Substitutions in a nanobody against a fatty acyl-CoA reductase

The surface this nanobody covers is a largely hydrophobic patch of helices and a neighboring strand, with a few basic residues at its edge. It belongs to a fatty acyl-CoA reductase from Zophobas morio, and the sequence used may be just one domain of the enzyme.

Target: MSNNSQIVNFFKNQTIFLTGGTGLIGKLLVEKLLRTSFDVKKIYILVRAKHGKNCQQRFDHFFNNSCFEKINQENKSKVSFISGDCRKPDLGLKSEDVDILKTETTCIIHAAANVNFR

Starting nanobody: QVQLVESGGGLVQAGGSLRLSCAASGYTPGILVVGWFRQAPGKEREGVAAMILSDGSTLYADSVKGRFTISRDKGKNTVYLQMDSLKPEDTATYYCAALHGRAASTFPPQWGQGTQVTVSS

Folding the sequences together gives this model.
Amino acid sequence: MSNNSQIVNFFKNQTIFLTGGTGLIGKLLVEKLLRTSFDVKKIYILVRAKHGKNCQQRFDHFFNNSCFEKINQENKSKVSFISGDCRKPDLGLKSEDVDILKTETTCIIHAAANVNFR
Amino acid sequence: QVQLVESGGGLVQAGGSLRLSCAASGYTPGILVVGWFRQAPGKEREGVAAMILSDGSTLYADSVKGRFTISRDKGKNTVYLQMDSLKPEDTATYYCAALHGRAASTFPPQWGQGTQVTVSS
Repeated sequence: MSNNSQIVNFFKNQTIFLTGGTGLIGKLLVEKLLRTSFDVKKIYILVRAKHGKNCQQRFDHFFNNSCFEKINQENKSKVSFISGDCRKPDLGLKSEDVDILKTETTCIIHAAANVNFR
Repeated sequence: QVQLVESGGGLVQAGGSLRLSCAASGYTPGILVVGWFRQAPGKEREGVAAMILSDGSTLYADSVKGRFTISRDKGKNTVYLQMDSLKPEDTATYYCAALHGRAASTFPPQWGQGTQVTVSS
């Protein structure tokens, strides 16, 4: 049995909140989760707010990387963005986003180099 | 608990090569991803290379593609960064980091203490 089975089983049916999802570790992890047909439910990625960009523009920019070339659109739709800043102690989250994450999230992954949890 | 120790840094002339090692000890079967990061004075820490340990999938920063190679030695729980065609711009403290999957709720990355790489012109 490969180590793929352990990763798949660990993330099965999880709703994941991911900081650092746009960094190298984060992108690689997201690609693996989406490519291998995991039963992952949802991935919320913390992204810094960008003036003038709507959710579709953020989605398209994130997936405009060759590392995602094998991921179909259905699996990409499992990704949603939440505005914040991993350099801030409270991650800069709006209260309504905190409520969503508390209600839905079953797994929190910090893949950012700059997360304030030390 | 996972502990990471980097080694292999040093002084090298431009065009030269170095091989960095990241030795992991503790609960290593739970490590999902290992990454190499670097930080030059006055700059933010940046990702250089990353690998998913289970299948060997990799991703590289554009600035190092074709020059750096991340690899692993399963028998020794060691991840390497082979750095070829080094440039003065590669001068930095290099850190390895591991993303561990032990707990379902929170996975802070584990960091090493870093190893210095200095590339002279």

Numbering runs sequentially along each chain, with no antibody scheme applied. Structures and outcomes here are all computed, so every verdict comes from a prediction and none from an experiment.

At the start, the binder's CDR1 lies against target I7, F11 and I25. CDR2 covers target L24 and L28, with binder D55 forming salt bridges to target K32 and R35, while CDR3 reaches the strand at target I108. Each mutant is compared with the template, meaning the best design so far. Substitutions are always in the binder.

1. A104->P changes a CDR3 alanine that only grazes target F10, T106, C107 and I108. Predicted affinity increases, and this mutant becomes the template. The proline packs against target Q14 and C107, while binder L32 gains target Q6 and F10, and binder I52 gains target I7. Proline restricts the backbone, so it may hold the loop in a shape that seats the rest of the binder better.

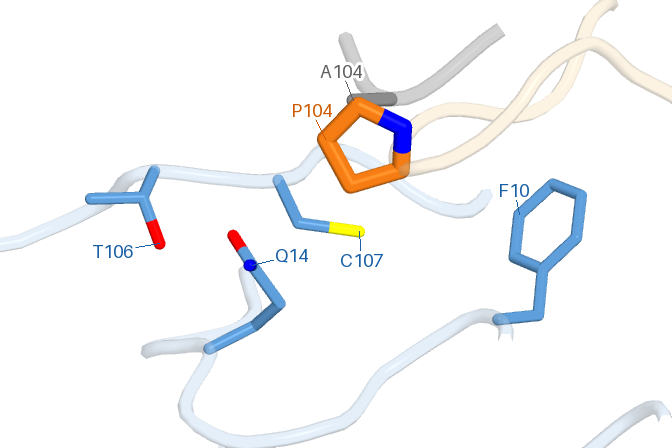
A104->P near target F10, Q14, T106 and C107, with the old side chain gray, the new one orange and the target's residues blue. In every panel, a dashed line is a polar contact in that particular model; some don't hold up in repeat predictions, and the text doesn't count them.

2. G101->R + R102->K alters two CDR3 residues that each brush target F10. The pair is predicted to be neutral and is not kept. R101 packs on F10, and K102 has no lasting contact. Binder S105 gains target I108, but contacts with target Q6, Q14 and H110 are lost, so gains and losses may simply cancel.

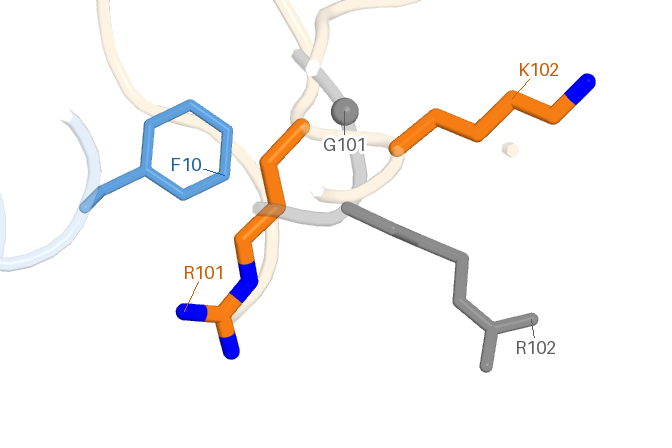
G101->R + R102->K beside target F10.

3. P104->I + T106->R replaces the proline lying on target Q14 and C107, along with a well-connected CDR3 threonine. That threonine packs on target F10 and I109 and hydrogen bonds to the backbone of target I108 and H110. The mutant ranks far worse. I104 finds target I109, but R106 makes no stable contact, and the contacts that binder L32 and I52 gained in mutant 1 disappear. A long, charged arginine probably cannot fit where threonine met the strand, although removing the proline could share the blame.

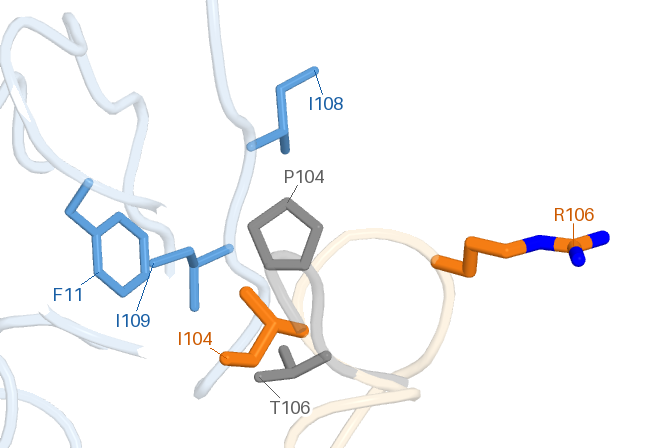
P104->I + T106->R with target F11, I108 and I109, the old binder laid onto the new pose.

4. A103->R puts a long side chain in place of a CDR3 alanine that rests on target F10. Predicted affinity hardly moves, so the template stays. The arginine also rests on F10, while binder P104 loses target Q14 and binder P108 loses target H110. The position seems to have room for a larger residue without profiting from it.

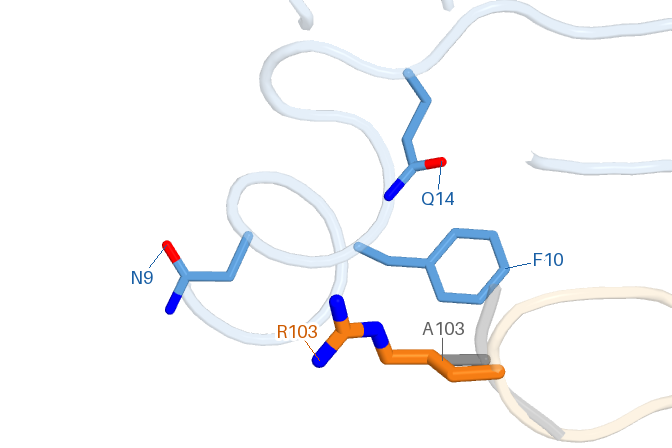
A103->R near target N9, F10 and Q14.

5. G101->R is now made alone, at the glycine that skims target F10. It comes out level with the template in the prediction and is set aside. Arginine again packs on F10, as its hydrocarbon stem allows, and binder S105 gains target I108. Lost contacts with target Q6 and Q14 may offset this. The similarity to mutant 2 suggests that R102->K made little difference there.

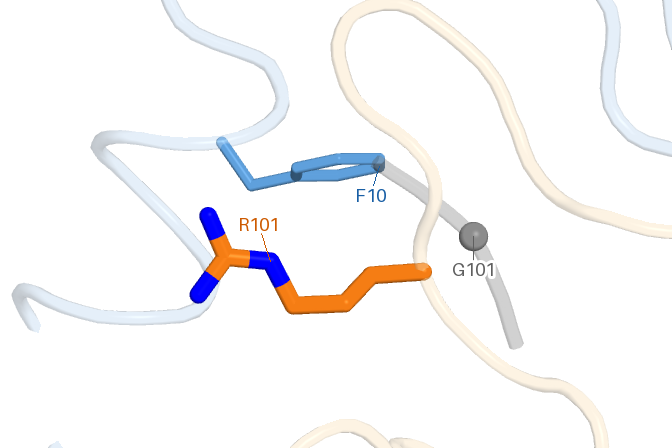
G101->R next to target F10.

6. I31->Y + P104->M changes a CDR1 residue in faint contact with target Q6, plus the proline on target Q14 and C107. This combination is predicted to be deleterious. Y31 finds no steady partner, M104 keeps only Q14, and the binder's L32 and S54 lose their hold on target Q6, with L32 also leaving F10. Both mutants that remove P104 fall behind, which fits a loop-shaping role for proline, but each carries a second substitution that could be responsible.

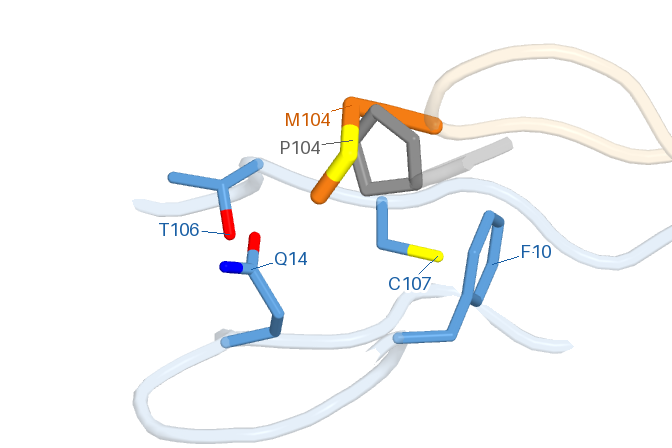
P104->M among target F10, Q14, T106 and C107.

7. P108->E replaces a CDR3 proline that packs on target H110. The mutant ranks better and takes over as the template. Glutamate still packs on H110, but the binder's pose shifts. Binder S105 now hydrogen bonds to the backbone of target T106 and I108. Binder L32 trades target Q6 and F10 for L29, and binder I52 leaves target I7. No salt bridge appears for the glutamate, so the likelier explanation is that removing this proline frees CDR3 to settle differently along the strand.

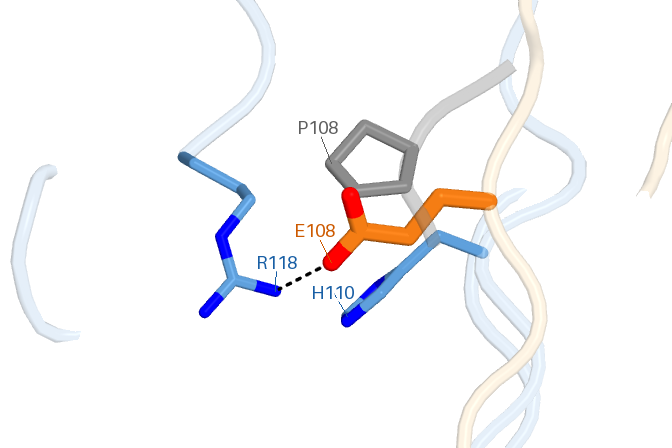
P108->E with target H110 and R118.

8. T106->I revisits the CDR3 threonine, which in the shifted pose makes only glancing contact with target I108. The predicted effect is neutral, and threonine is retained. Isoleucine touches I108 just as lightly, and binder L32 loses target L29. Position 106 was closely engaged going into mutant 3, but it now appears peripheral, so a position's importance can depend on the pose.

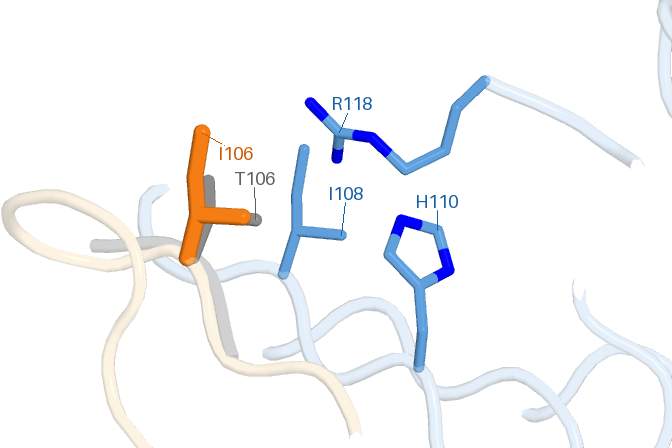
T106->I near target I108, H110 and R118.

9. G101->R is tried on the current template, where the glycine has no consistent target contact. The ranking is essentially unchanged, and the template stands. Arginine reaches target F10 once more, and nothing else changes noticeably. This contact forms reliably but seems to be worth little alone.

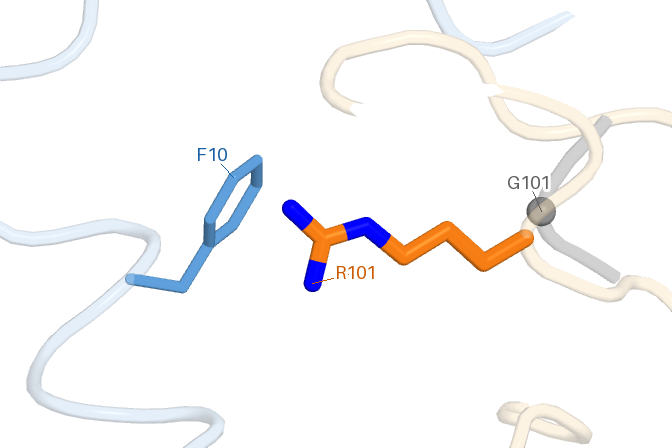
G101->R and target F10 in the shifted pose.

10. E108->Y swaps the glutamate lying on target H110 for an aromatic residue. Predicted affinity stays about the same, so glutamate remains. Tyrosine packs on target H110 and F117, binder P109 also reaches F117, and binder S54 gains target N3. These extra contacts bring no evident benefit. Since two such different side chains do equally well, the gain in mutant 7 probably owes more to losing proline than to adding charge.

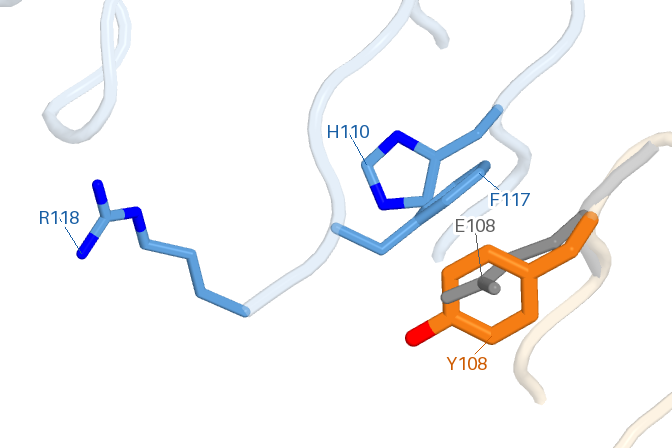
E108->Y with target H110, F117 and R118.

11. G35->P changes a glycine at the end of CDR1 that is only just within reach of target I25. It comes out behind in the prediction. Proline does pack on I25, binder P29 gains a backbone hydrogen bond to target S2, and binder L59 gains target K27. However, binder V33 comes off target I25 and binder A50 comes off target L24. The ring may displace these neighbors, or distort the nanobody strand it sits in, since proline has no backbone NH to offer.

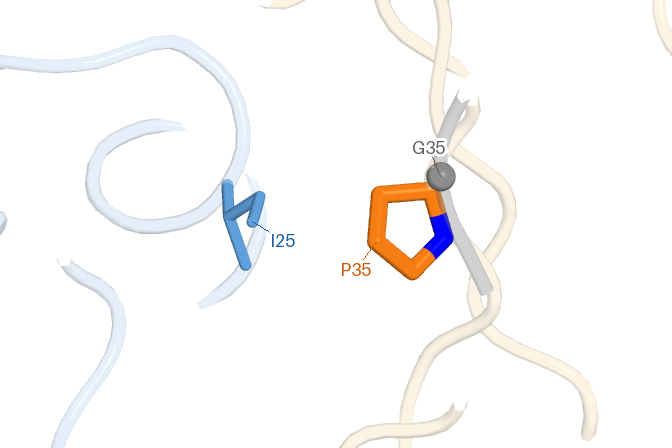
G35->P beside target I25.

12. F107->H replaces a CDR3 phenylalanine that packs on target F10, F11, C107 and I109 and forms backbone hydrogen bonds with target I108 and H110. These resemble the earlier contacts of binder T106, suggesting that the loop has slid by one residue. Predicted affinity decreases sharply. Histidine preserves the backbone bonds but packs only on I109. Binder L32 also loses target L29, and binder S105 loses its bond to target T106. A smaller, more polar ring is apparently a poor filler for this hydrophobic pocket, and backbone pairing does not compensate.

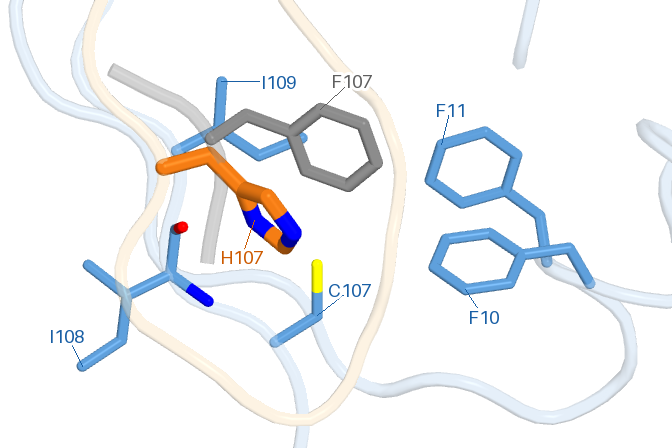
F107->H among target F10, F11, C107, I108 and I109.

13. G101->R + P109->L combines a change at the non-contacting glycine with one at a CDR3 proline that packs on target H110. The pair is predicted to be beneficial, and both substitutions enter the template. R101 packs on target F10 as before. L109 packs on target A111 and forms a backbone hydrogen bond with target H110. Binder L99 also gains A111 and binder S54 gains target N3, while binder E108 leaves H110. G101->R alone was neutral on the same template, so P109->L probably supplies the gain, though it is never tested without the arginine. Unlike proline, leucine has a backbone NH, which could extend the pairing with the target strand.

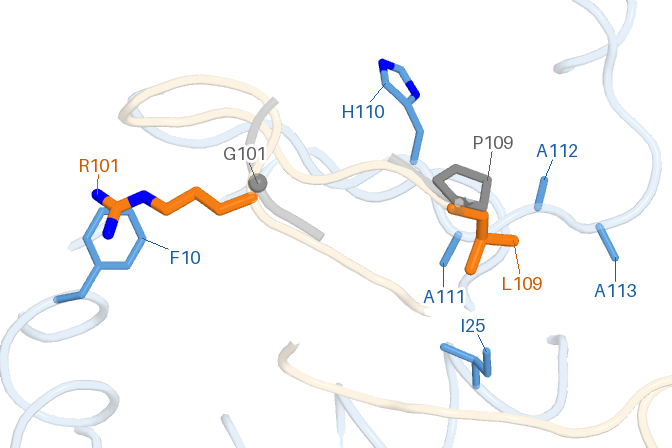
G101->R + P109->L with target F10, I25, H110, A111, A112 and A113.

14. A50->I + F107->N changes the CDR2 alanine on target L24 and I25, together with the phenylalanine in the pocket of target F10, F11, C107 and I109. The mutant comes out far behind in the prediction. N107 keeps the backbone bonds but, like histidine, packs only on I109. The pose shifts, leaving I50 just grazing target K32, and the binder's L32, V33 and F37 lose target F11, I25 and A113, respectively. Given mutant 12, losing the phenylalanine could be explanation enough. Isoleucine may also crowd the helix, but its effect cannot be separated.

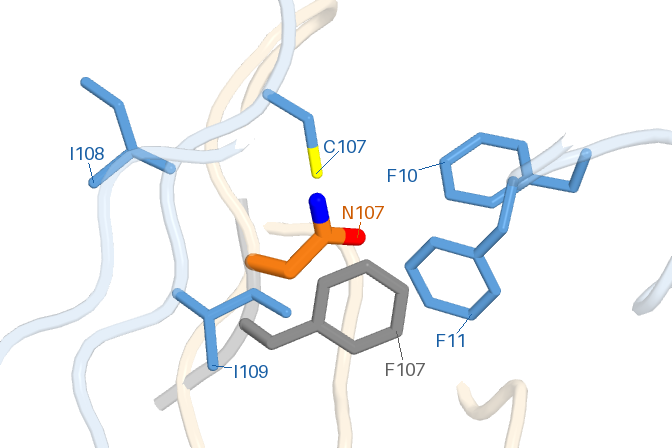
F107->N among target F10, F11, C107, I108 and I109.

15. V33->I adds one carbon to a CDR1 valine that packs on target I25. It ranks about even with the template and is not adopted. Isoleucine touches target I25 and L29, and binder L99 gains I25, while binder A50 loses I25 and binder S54 loses target N3. The extra carbon seems to redistribute the packing without improving it.

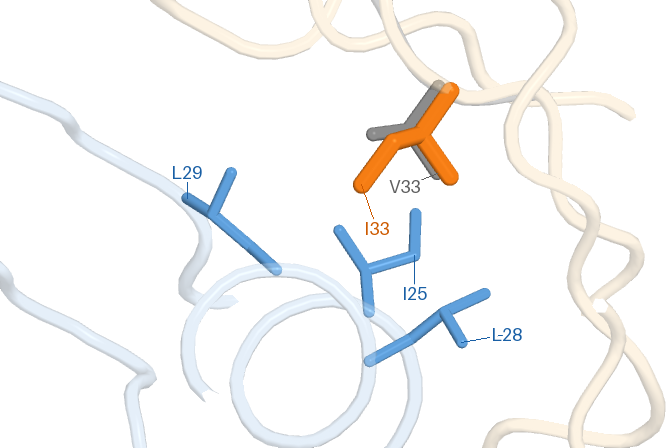
V33->I with target I25, L28 and L29.

16. V33->W places a much larger side chain at the same valine on target I25. Predicted affinity decreases by a wide margin. Tryptophan touches target I25 and L29, just as isoleucine does, and binder A50 loses target L24. The contacts alone do not explain so large a drop, but the indole may be too bulky to let the surrounding surfaces close.

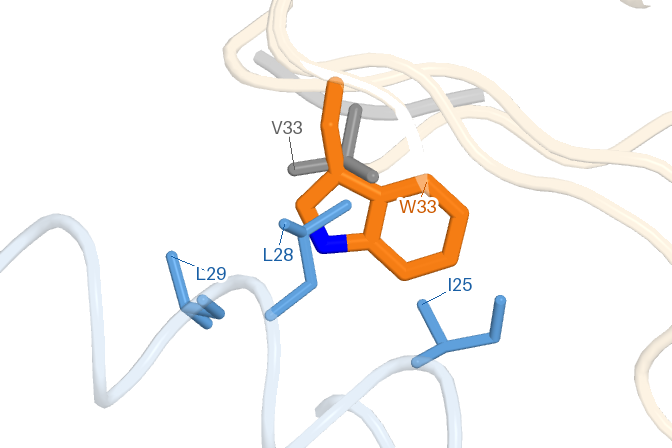
V33->W with target I25, L28 and L29.

The best design overall is mutant 13, which carries G101->R + A104->P + P108->E + P109->L, all in CDR3. It ranks far better than the starting nanobody, and its interface is predicted with confidence.

Final nanobody: QVQLVESGGGLVQAGGSLRLSCAASGYTPGILVVGWFRQAPGKEREGVAAMILSDGSTLYADSVKGRFTISRDKGKNTVYLQMDSLKPEDTATYYCAALHRRAPSTFELQWGQGTQVTVSS

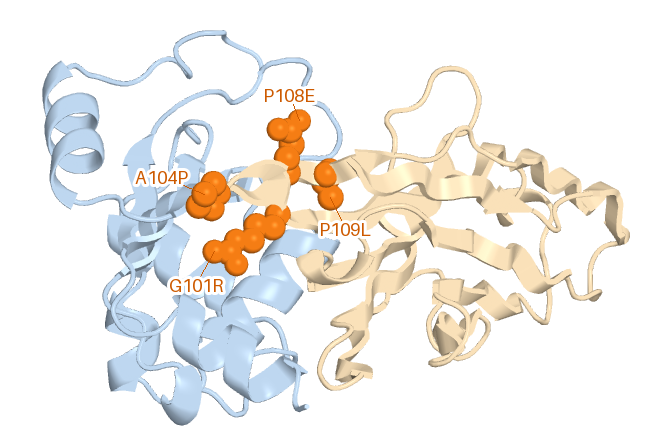
The whole final complex, with the target pale blue, the binder pale orange and the side chains that differ from the start shown as orange spheres.

What the predictions favor against this target is a CDR3 that pairs with the exposed backbone from target T106 to H110, through binder S105, F107 and L109. The clearest side-chain need is at binder 107, where phenylalanine fills the pocket of target F10, F11, C107 and I109. Proline is favored at binder 104, whereas the designs improve when it is replaced at 108 and, apparently, at 109, where leucine also covers target A111. Positions 101, 103 and 108 tolerate quite different side chains.

On the helices, the favored designs use modest hydrophobic residues: binder L32 on target I7 and F11, valine or isoleucine at binder 33 on target I25, and binder A50, I52 and L59 over target L24 and L28. Binder D55 pairs with target K32 and R35 at the edge, although none of these mutants tests it. The predictions argue against smaller polar residues at binder 107, tryptophan at 33 and proline at 35, and they give little reward for merely adding contacts around the rim.